Engineer: The target is a SPOR domain-containing protein: MARVQAKPWGVQIAGNFNRSAAIKQYQRMRSQFSRLLSNYEPMVSHVRSPIGRRGIYAVRIGADSRADANSICSKLRNAGAACIVMRNR

The starting design is an 89-residue minibinder: NGGDYELEMTKKEKKKARILMKAIRKGAGVAVKDIKKLFKLMQELKEENFEAFAKVVVELAKKAGVSSQEALKAANSEKLFKKVLKKIK

In silico complex, binder last:
């Protein structure tokens, strides 16, 4: 399976203070929305924060453009999920 | 992996996030009259710094004992935001 390449845009679908919990949340999402998510390899980022003491682990799907990210997130929202479109660093 | 990085925030964004974090700690103790103002602040943070917004959503989920998906939906609906905030004691 090909390695996930860094992408300029992303769709965050899970987040937690605990890495393992964030991944489990993603796995539940993948099972529930398999038609939409099965072809993506997620990227897990640890984001440290100046607000609060703990960073978060964010699970994101990479996208080549803002439009692609918006399309993925719109499809998820139409299916009943929530997501955040964001620019990847 | 998606890497490990520090979330950058302006002074204004930190202030907004801290106000929201304080409200999350109060939970059900937040006066009903303040809910609309807090939700508006949440939307402002989302537009200014989606990663800071994502951090606040994870904190809301943890404090309220709800799923990441439920917290994210609450962050985008004033009605749901009120409901989820009231679960925090």
């Amino acid at each position: 399976m090909a390695r996930v390449q860094a992408k300029p845009w992303g769709v965050q679908i899970a987040g937690n203070f605990n890495r393992s919990a964030a991944i489990k949340q993603y796995q539940r999402m993948r099972s529930q929305f398999s038609r939409l998510l099965s072809n993506y390899e997620p990227m897990v980022s640890h984001v440290r924060s100046p607000i609060g003491r703990r960073g978060i682990y964010a699970v994101r799907i990479g996208a080549d453009s803002r439009a692609d990210a918006n399309s993925i997130c719109s499809k998820l929202r139409n299916a009943g999920a929530a997501c955040i479109v964001m620019r990847n660093r | 992996n998606g890497g490990d990085y520090e979330l950058e925030m302006t002074k204004k964004e930190k202030k907004k996030a801290r106000i929201l974090m304080k409200a999350i700690r109060k939970g059900a103790g937040v006066a009903v009259k303040d809910i609309k103002k807090l939700f508006k602040l949440m939307q402002e943070l989302k537009e200014e710094n989606f990663e800071a917004f994502a951090k606040v959503v994870v904190e809301l989920a943890k404090k309220a004992g709800v799923s990441s998906q439920e917290a994210l939906k609450a962050a985008n609906s004033e009605k749901l935001f009120k409901k989820v905030l009231k679960k925090i004691k």

How does it sit?

Analyst: All structures and binding outcomes here are computed predictions, not measurements. The binder's first residues pair backbone to backbone with the target strand from V44 to R48. Binder helix 3 lies against target F17, I56, I84 and M86, helix 4 sits by target A82, and helix 1 meets the target loop at P50 and I51.

Engineer: Binder G2, in the opening loop, hydrogen-bonds through its backbone to target V44 and S45. What happens to binding with G2→S?

Analyst: It is predicted to weaken. Serine loses both bonds and only grazes target V4 and M43. Glycine's flexibility may be what permits the pairing.

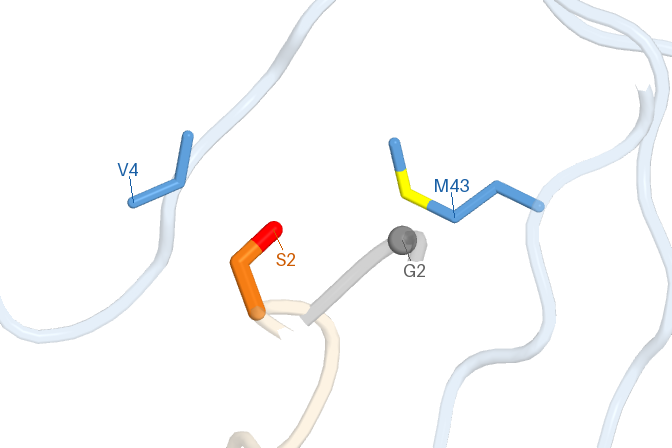
G2→S near target V4 and M43, with the old binder overlaid on the new pose, the old residue gray, the new orange and the target's blue. Throughout, dashed lines are the polar contacts of just the one model drawn; the text counts only contacts that most of the models share.

Engineer: In helix 4, binder K73 touches target A82 and bonds to the backbone of G80. Would binding be better or worse after K73→V?

Analyst: Worse, by prediction. Valine hardly reaches A82 and has no side-chain donor for G80, which probably explains the drop.

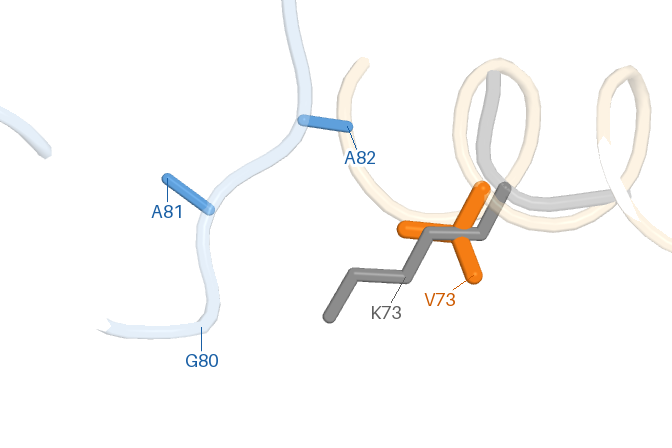
K73→V beside target G80, A81 and A82.

Engineer: Binder E59, in helix 3, rests on target F17. What is the expected outcome of E59→F?

Analyst: Probably improved binding, so this becomes the current lead. Phenylalanine meets the same F17, and an aromatic ring likely suits that partner better than a carboxylate does.

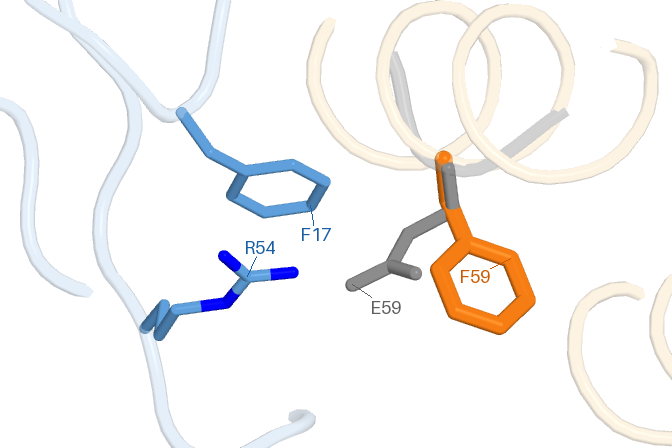
E59→F with target F17 and R54.

Engineer: On the binder's strand, E6 forms a salt bridge with target R48. Is E6→K a gain, a loss or neutral?

Analyst: Neutral, as modelled, so it isn't kept. Lysine only brushes R48, suggesting that this bridge contributes little.

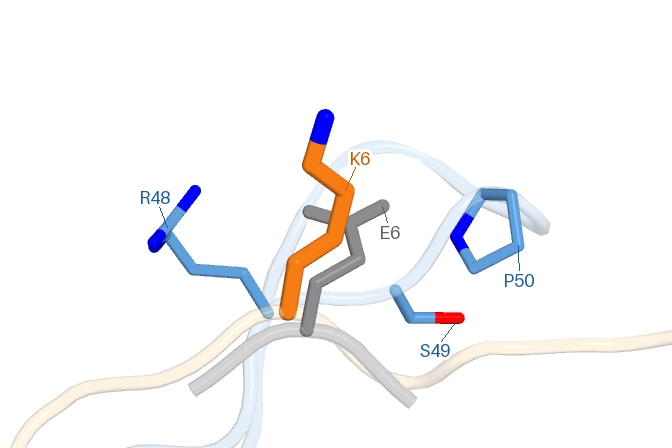
E6→K near target R48, S49 and P50.

Engineer: Binder loop residue E8 pairs with the charge of target R89. Does E8→Y strengthen or weaken the complex?

Analyst: It is predicted to do neither. Tyrosine finds no lasting target contact, so this bridge also seems dispensable.

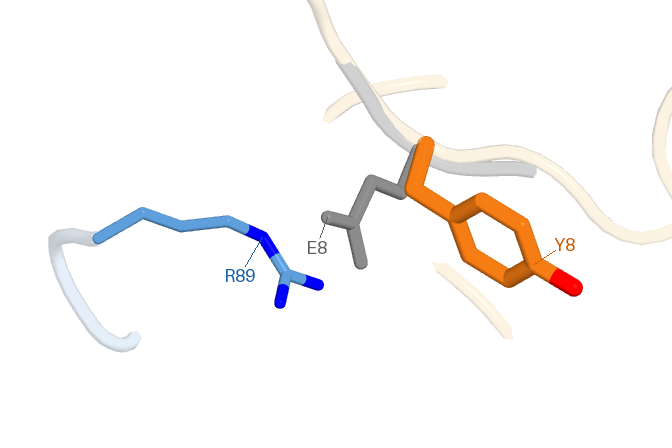
E8→Y with target R89.

Engineer: Binder L72, in helix 4, lies against target A82, C83 and I84. Would L72→Y make the binder better?

Analyst: Probably not; the prediction looks worse. Tyrosine hydrogen-bonds to target Q12 and touches I13, A82 and I84, but leaves C83. The added bond may not compensate for a poorer fit.

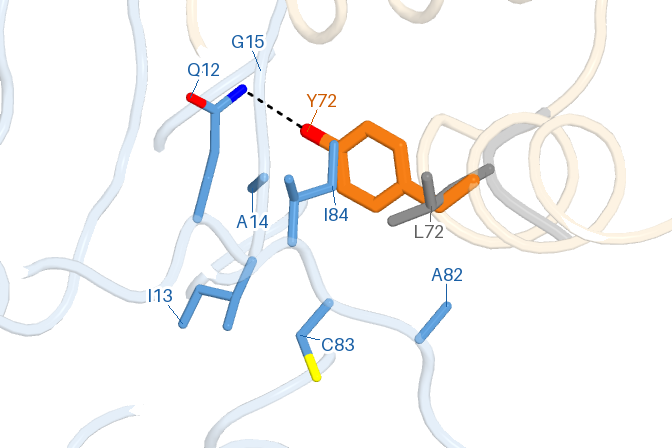
L72→Y among target Q12, I13, A82, C83 and I84.

Engineer: In helix 3, binder K55 touches target I51 and hydrogen-bonds to S49 and the backbones of I51 and R54. What happens if we go with K55→L?

Analyst: Nothing really; predicted binding is roughly unchanged. Leucine rests against target S49 without those bonds, so nonpolar contact may offset their loss.

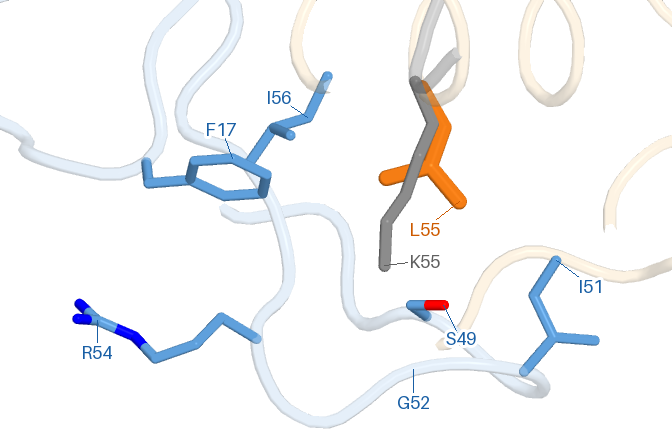
K55→L beside target S49, I51 and R54.

Engineer: Binder Q69, in helix 4, bonds to the backbones of target I13 and A82 and touches M29. Is binding better or worse after Q69→I?

Analyst: Far worse, the prediction says. Isoleucine contacts target A81 and A82 but makes neither bond, and binder K73 loses its bond to target G80. This site appears to need a polar tip.

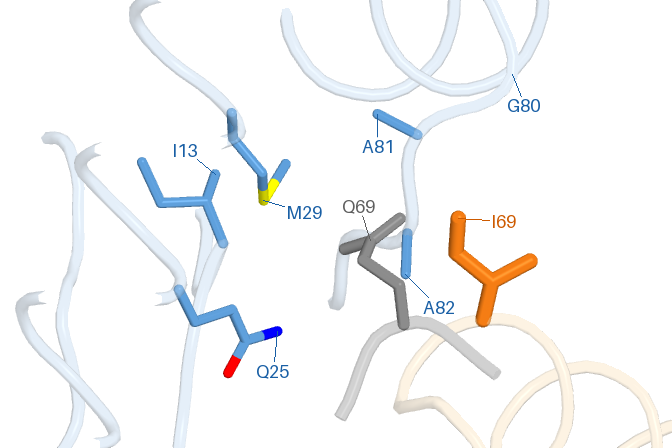
Q69→I among target I13, M29, A81 and A82.

Engineer: Binder strand residue D4 hydrogen-bonds to target H46 and forms a salt bridge with R48. What should we expect from D4→N?

Analyst: Probably unchanged binding. Asparagine is modelled hydrogen-bonding to both residues, so a neutral polar group seems sufficient.

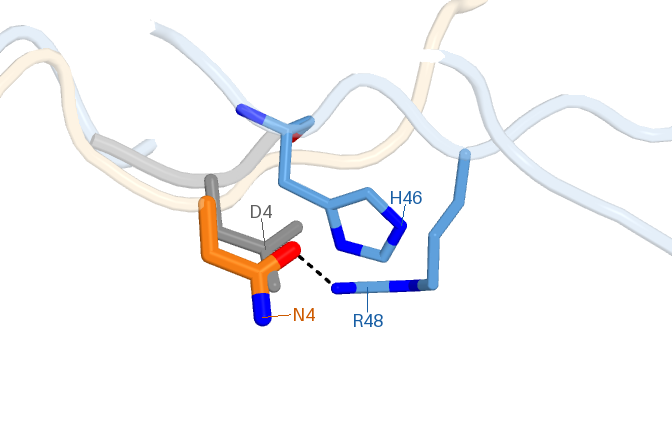
D4→N with target H46 and R48.

Engineer: Binder A54, in helix 3, only skims target Q12, I56 and I84. How would you label A54→I: gain, loss or neutral?

Analyst: A large predicted loss. Isoleucine presses on I84, while binder D4 loses its bonds to target H46 and R48. Extra bulk here may shift the binder and disturb contacts elsewhere.

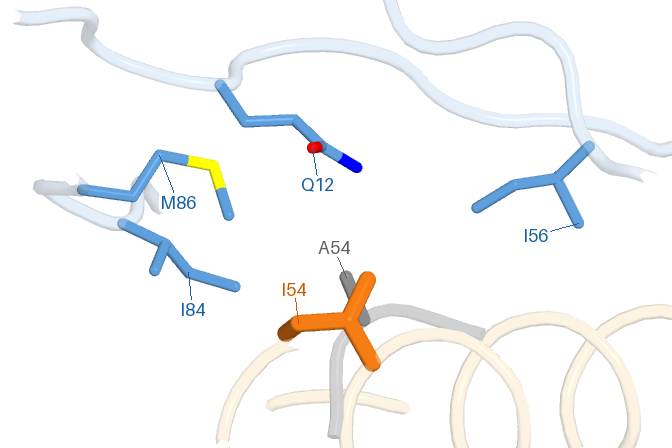
A54→I among target Q12, I56, I84 and M86.

Engineer: Back to binder Q69, which links the backbones of target I13 and A82. Does Q69→N strengthen or weaken the complex?

Analyst: It weakens it in the prediction, though less than isoleucine does. Asparagine keeps the A82 bond but misses target I13 and M29. Glutamine's length apparently matters alongside its amide.

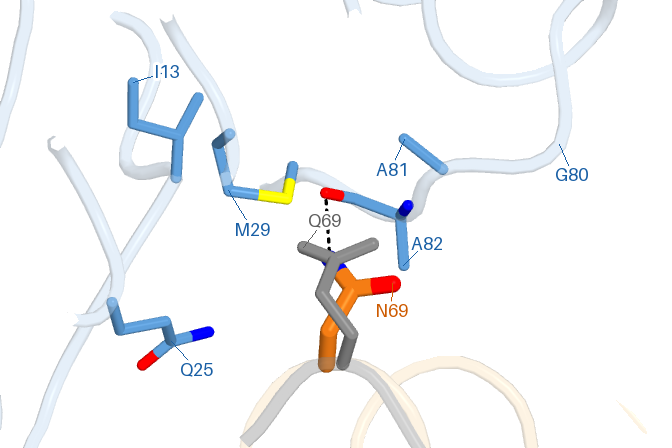
Q69→N with target I13, M29 and A82.

Engineer: Binder L72 still covers target A82, C83 and I84. Would L72→W be an improvement?

Analyst: Probably not; computed binding is far worse. Tryptophan touches target R77, A82 and I84, while binder Q69 and K73 lose their bonds to target I13 and G80, respectively. Both aromatic replacements seem too bulky, this one enough to unsettle its neighbours.

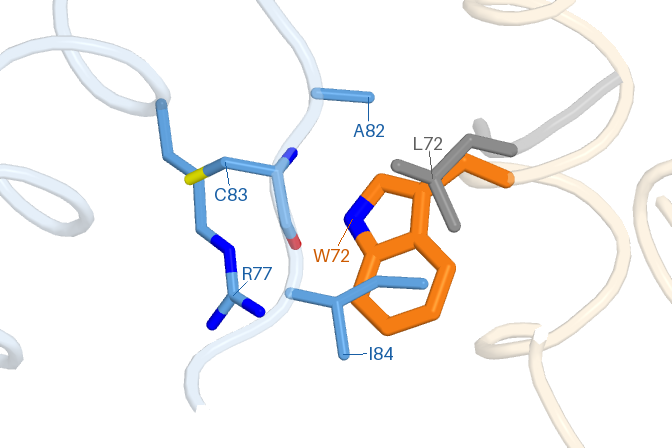
L72→W among target R77, A82, C83 and I84.

Engineer: Binder E8 still has its salt bridge to target R89. What happens with E8→K?

Analyst: Predicted binding stays about level. Lysine scarcely meets R89, and tolerance of a reversed charge again suggests the bridge matters little.

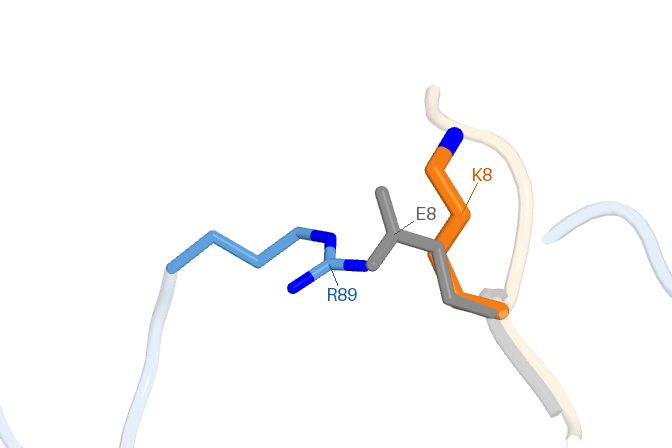
E8→K with target R89.

Engineer: Binder K55 holds the target loop through S49, I51 and R54. Would the design bind better or worse after K55→Y?

Analyst: Better, as predicted, and it joins F59 in the current lead. Tyrosine keeps the bond to the R54 backbone and lies against target F17, S49, I51, G55 and I56. Combining broad packing with a hydrogen bond may be its advantage over lysine and leucine.

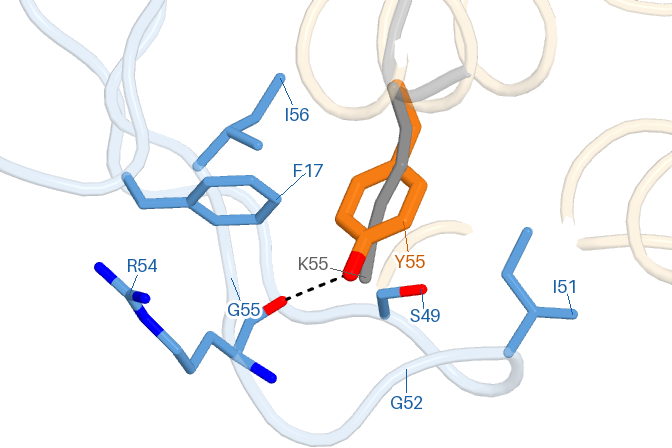
K55→Y among target F17, S49, I51, R54, G55 and I56.

Engineer: Binder strand residue Y5 pairs with the backbones of target H46 and R48, touches V47 and bonds to R60. What is the expected outcome of Y5→K?

Analyst: Probably no change in predicted binding. Lysine sits near the like charge of R60, but keeps the pairing and contacts target S45 and V47. The backbone seems to matter most, though new bonds from binder N1 may also compensate.

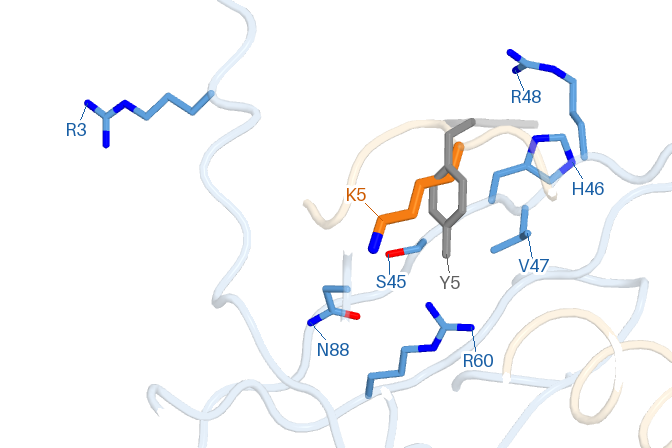
Y5→K beside target S45, H46, V47, R48 and R60.

Engineer: Binder F50, in helix 3, leans on target I84 and M86. Gain, loss or neutral for F50→P?

Analyst: A predicted gain, carried into the current lead. Proline retains only M86, which binder E51 now touches too. A smaller residue may let the helix settle, but the contacts don't clearly explain the gain.

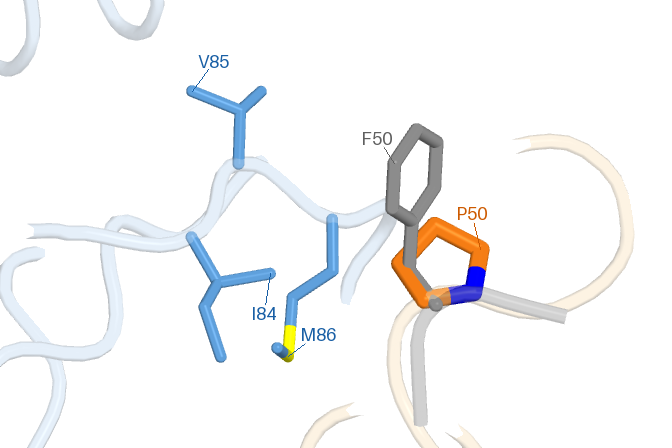
Binder F50→P with target I84, V85 and M86.

Engineer: The binder's new P50 touches target M86. Does P50→V strengthen or weaken the complex?

Analyst: Neither, as computed, so proline stays. Valine also meets M86, suggesting that the previous step owes more to removing the large ring than to proline's rigidity.

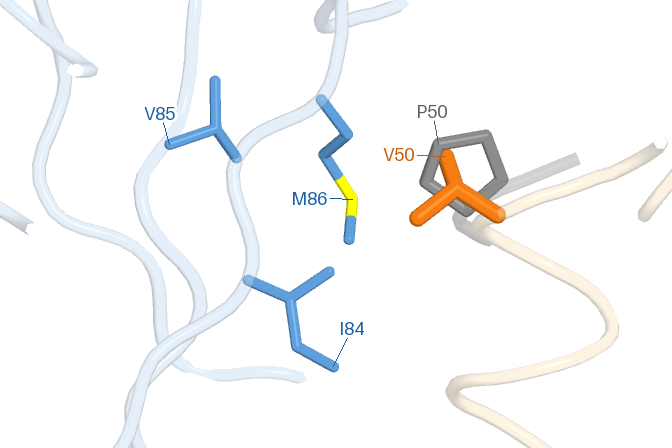
Binder P50→V with target I84, V85 and M86.

Engineer: Binder loop residue M9 rests on target P50 and I51. Would M9→L make the binder better?

Analyst: Probably not; the prediction looks unchanged, and methionine stays. Leucine covers the same residues, so either hydrophobic side chain seems to serve.

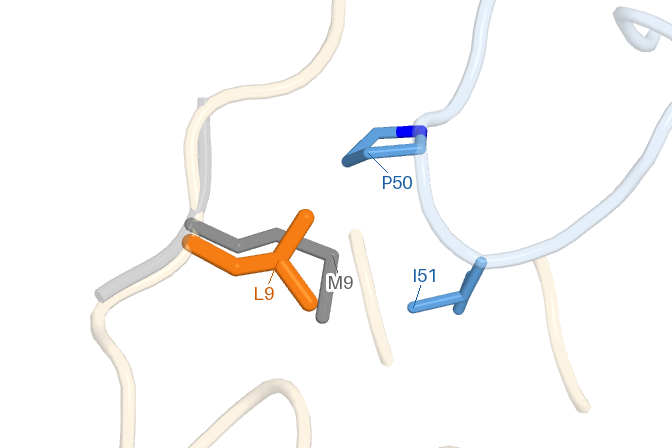
M9→L beside target P50 and I51.

Engineer: Which design comes out best overall?

Analyst: The one carrying F50→P + K55→Y + E59→F, predicted to bind far better than the start, with a confidently modelled interface: NGGDYELEMTKKEKKKARILMKAIRKGAGVAVKDIKKLFKLMQELKEENPEAFAYVVVFLAKKAGVSSQEALKAANSEKLFKKVLKKIK

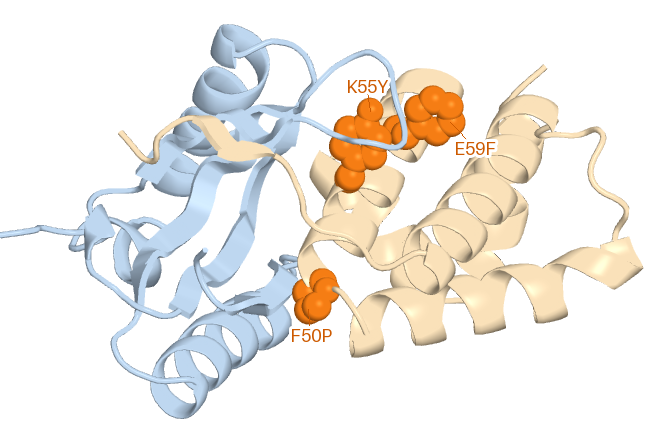
The whole final complex, with the target pale blue, the binder pale orange and binder P50, Y55 and F59 as orange spheres.

Engineer: So what does this target want from a binder?

Analyst: The predictions favor aromatic residues around target F17: phenylalanine at binder position 59, and tyrosine at 55, where it also bonds to the target loop. Beside target M86, they prefer a compact proline or valine at binder position 50. On binder helix 4, they favor Q69 for its reach to the backbones of target I13 and A82, L72 for its fit, and K73 for its bond to target G80.

The binder's opening stretch should keep G2 and its backbone pairing with the target strand, while binder positions 4, 5, 6, 8 and 9 tolerate the replacements tried. In the binder, the predictions argue against serine at 2, bulk at 54, a shorter or nonpolar side chain at 69, aromatic rings at 72 and valine at 73.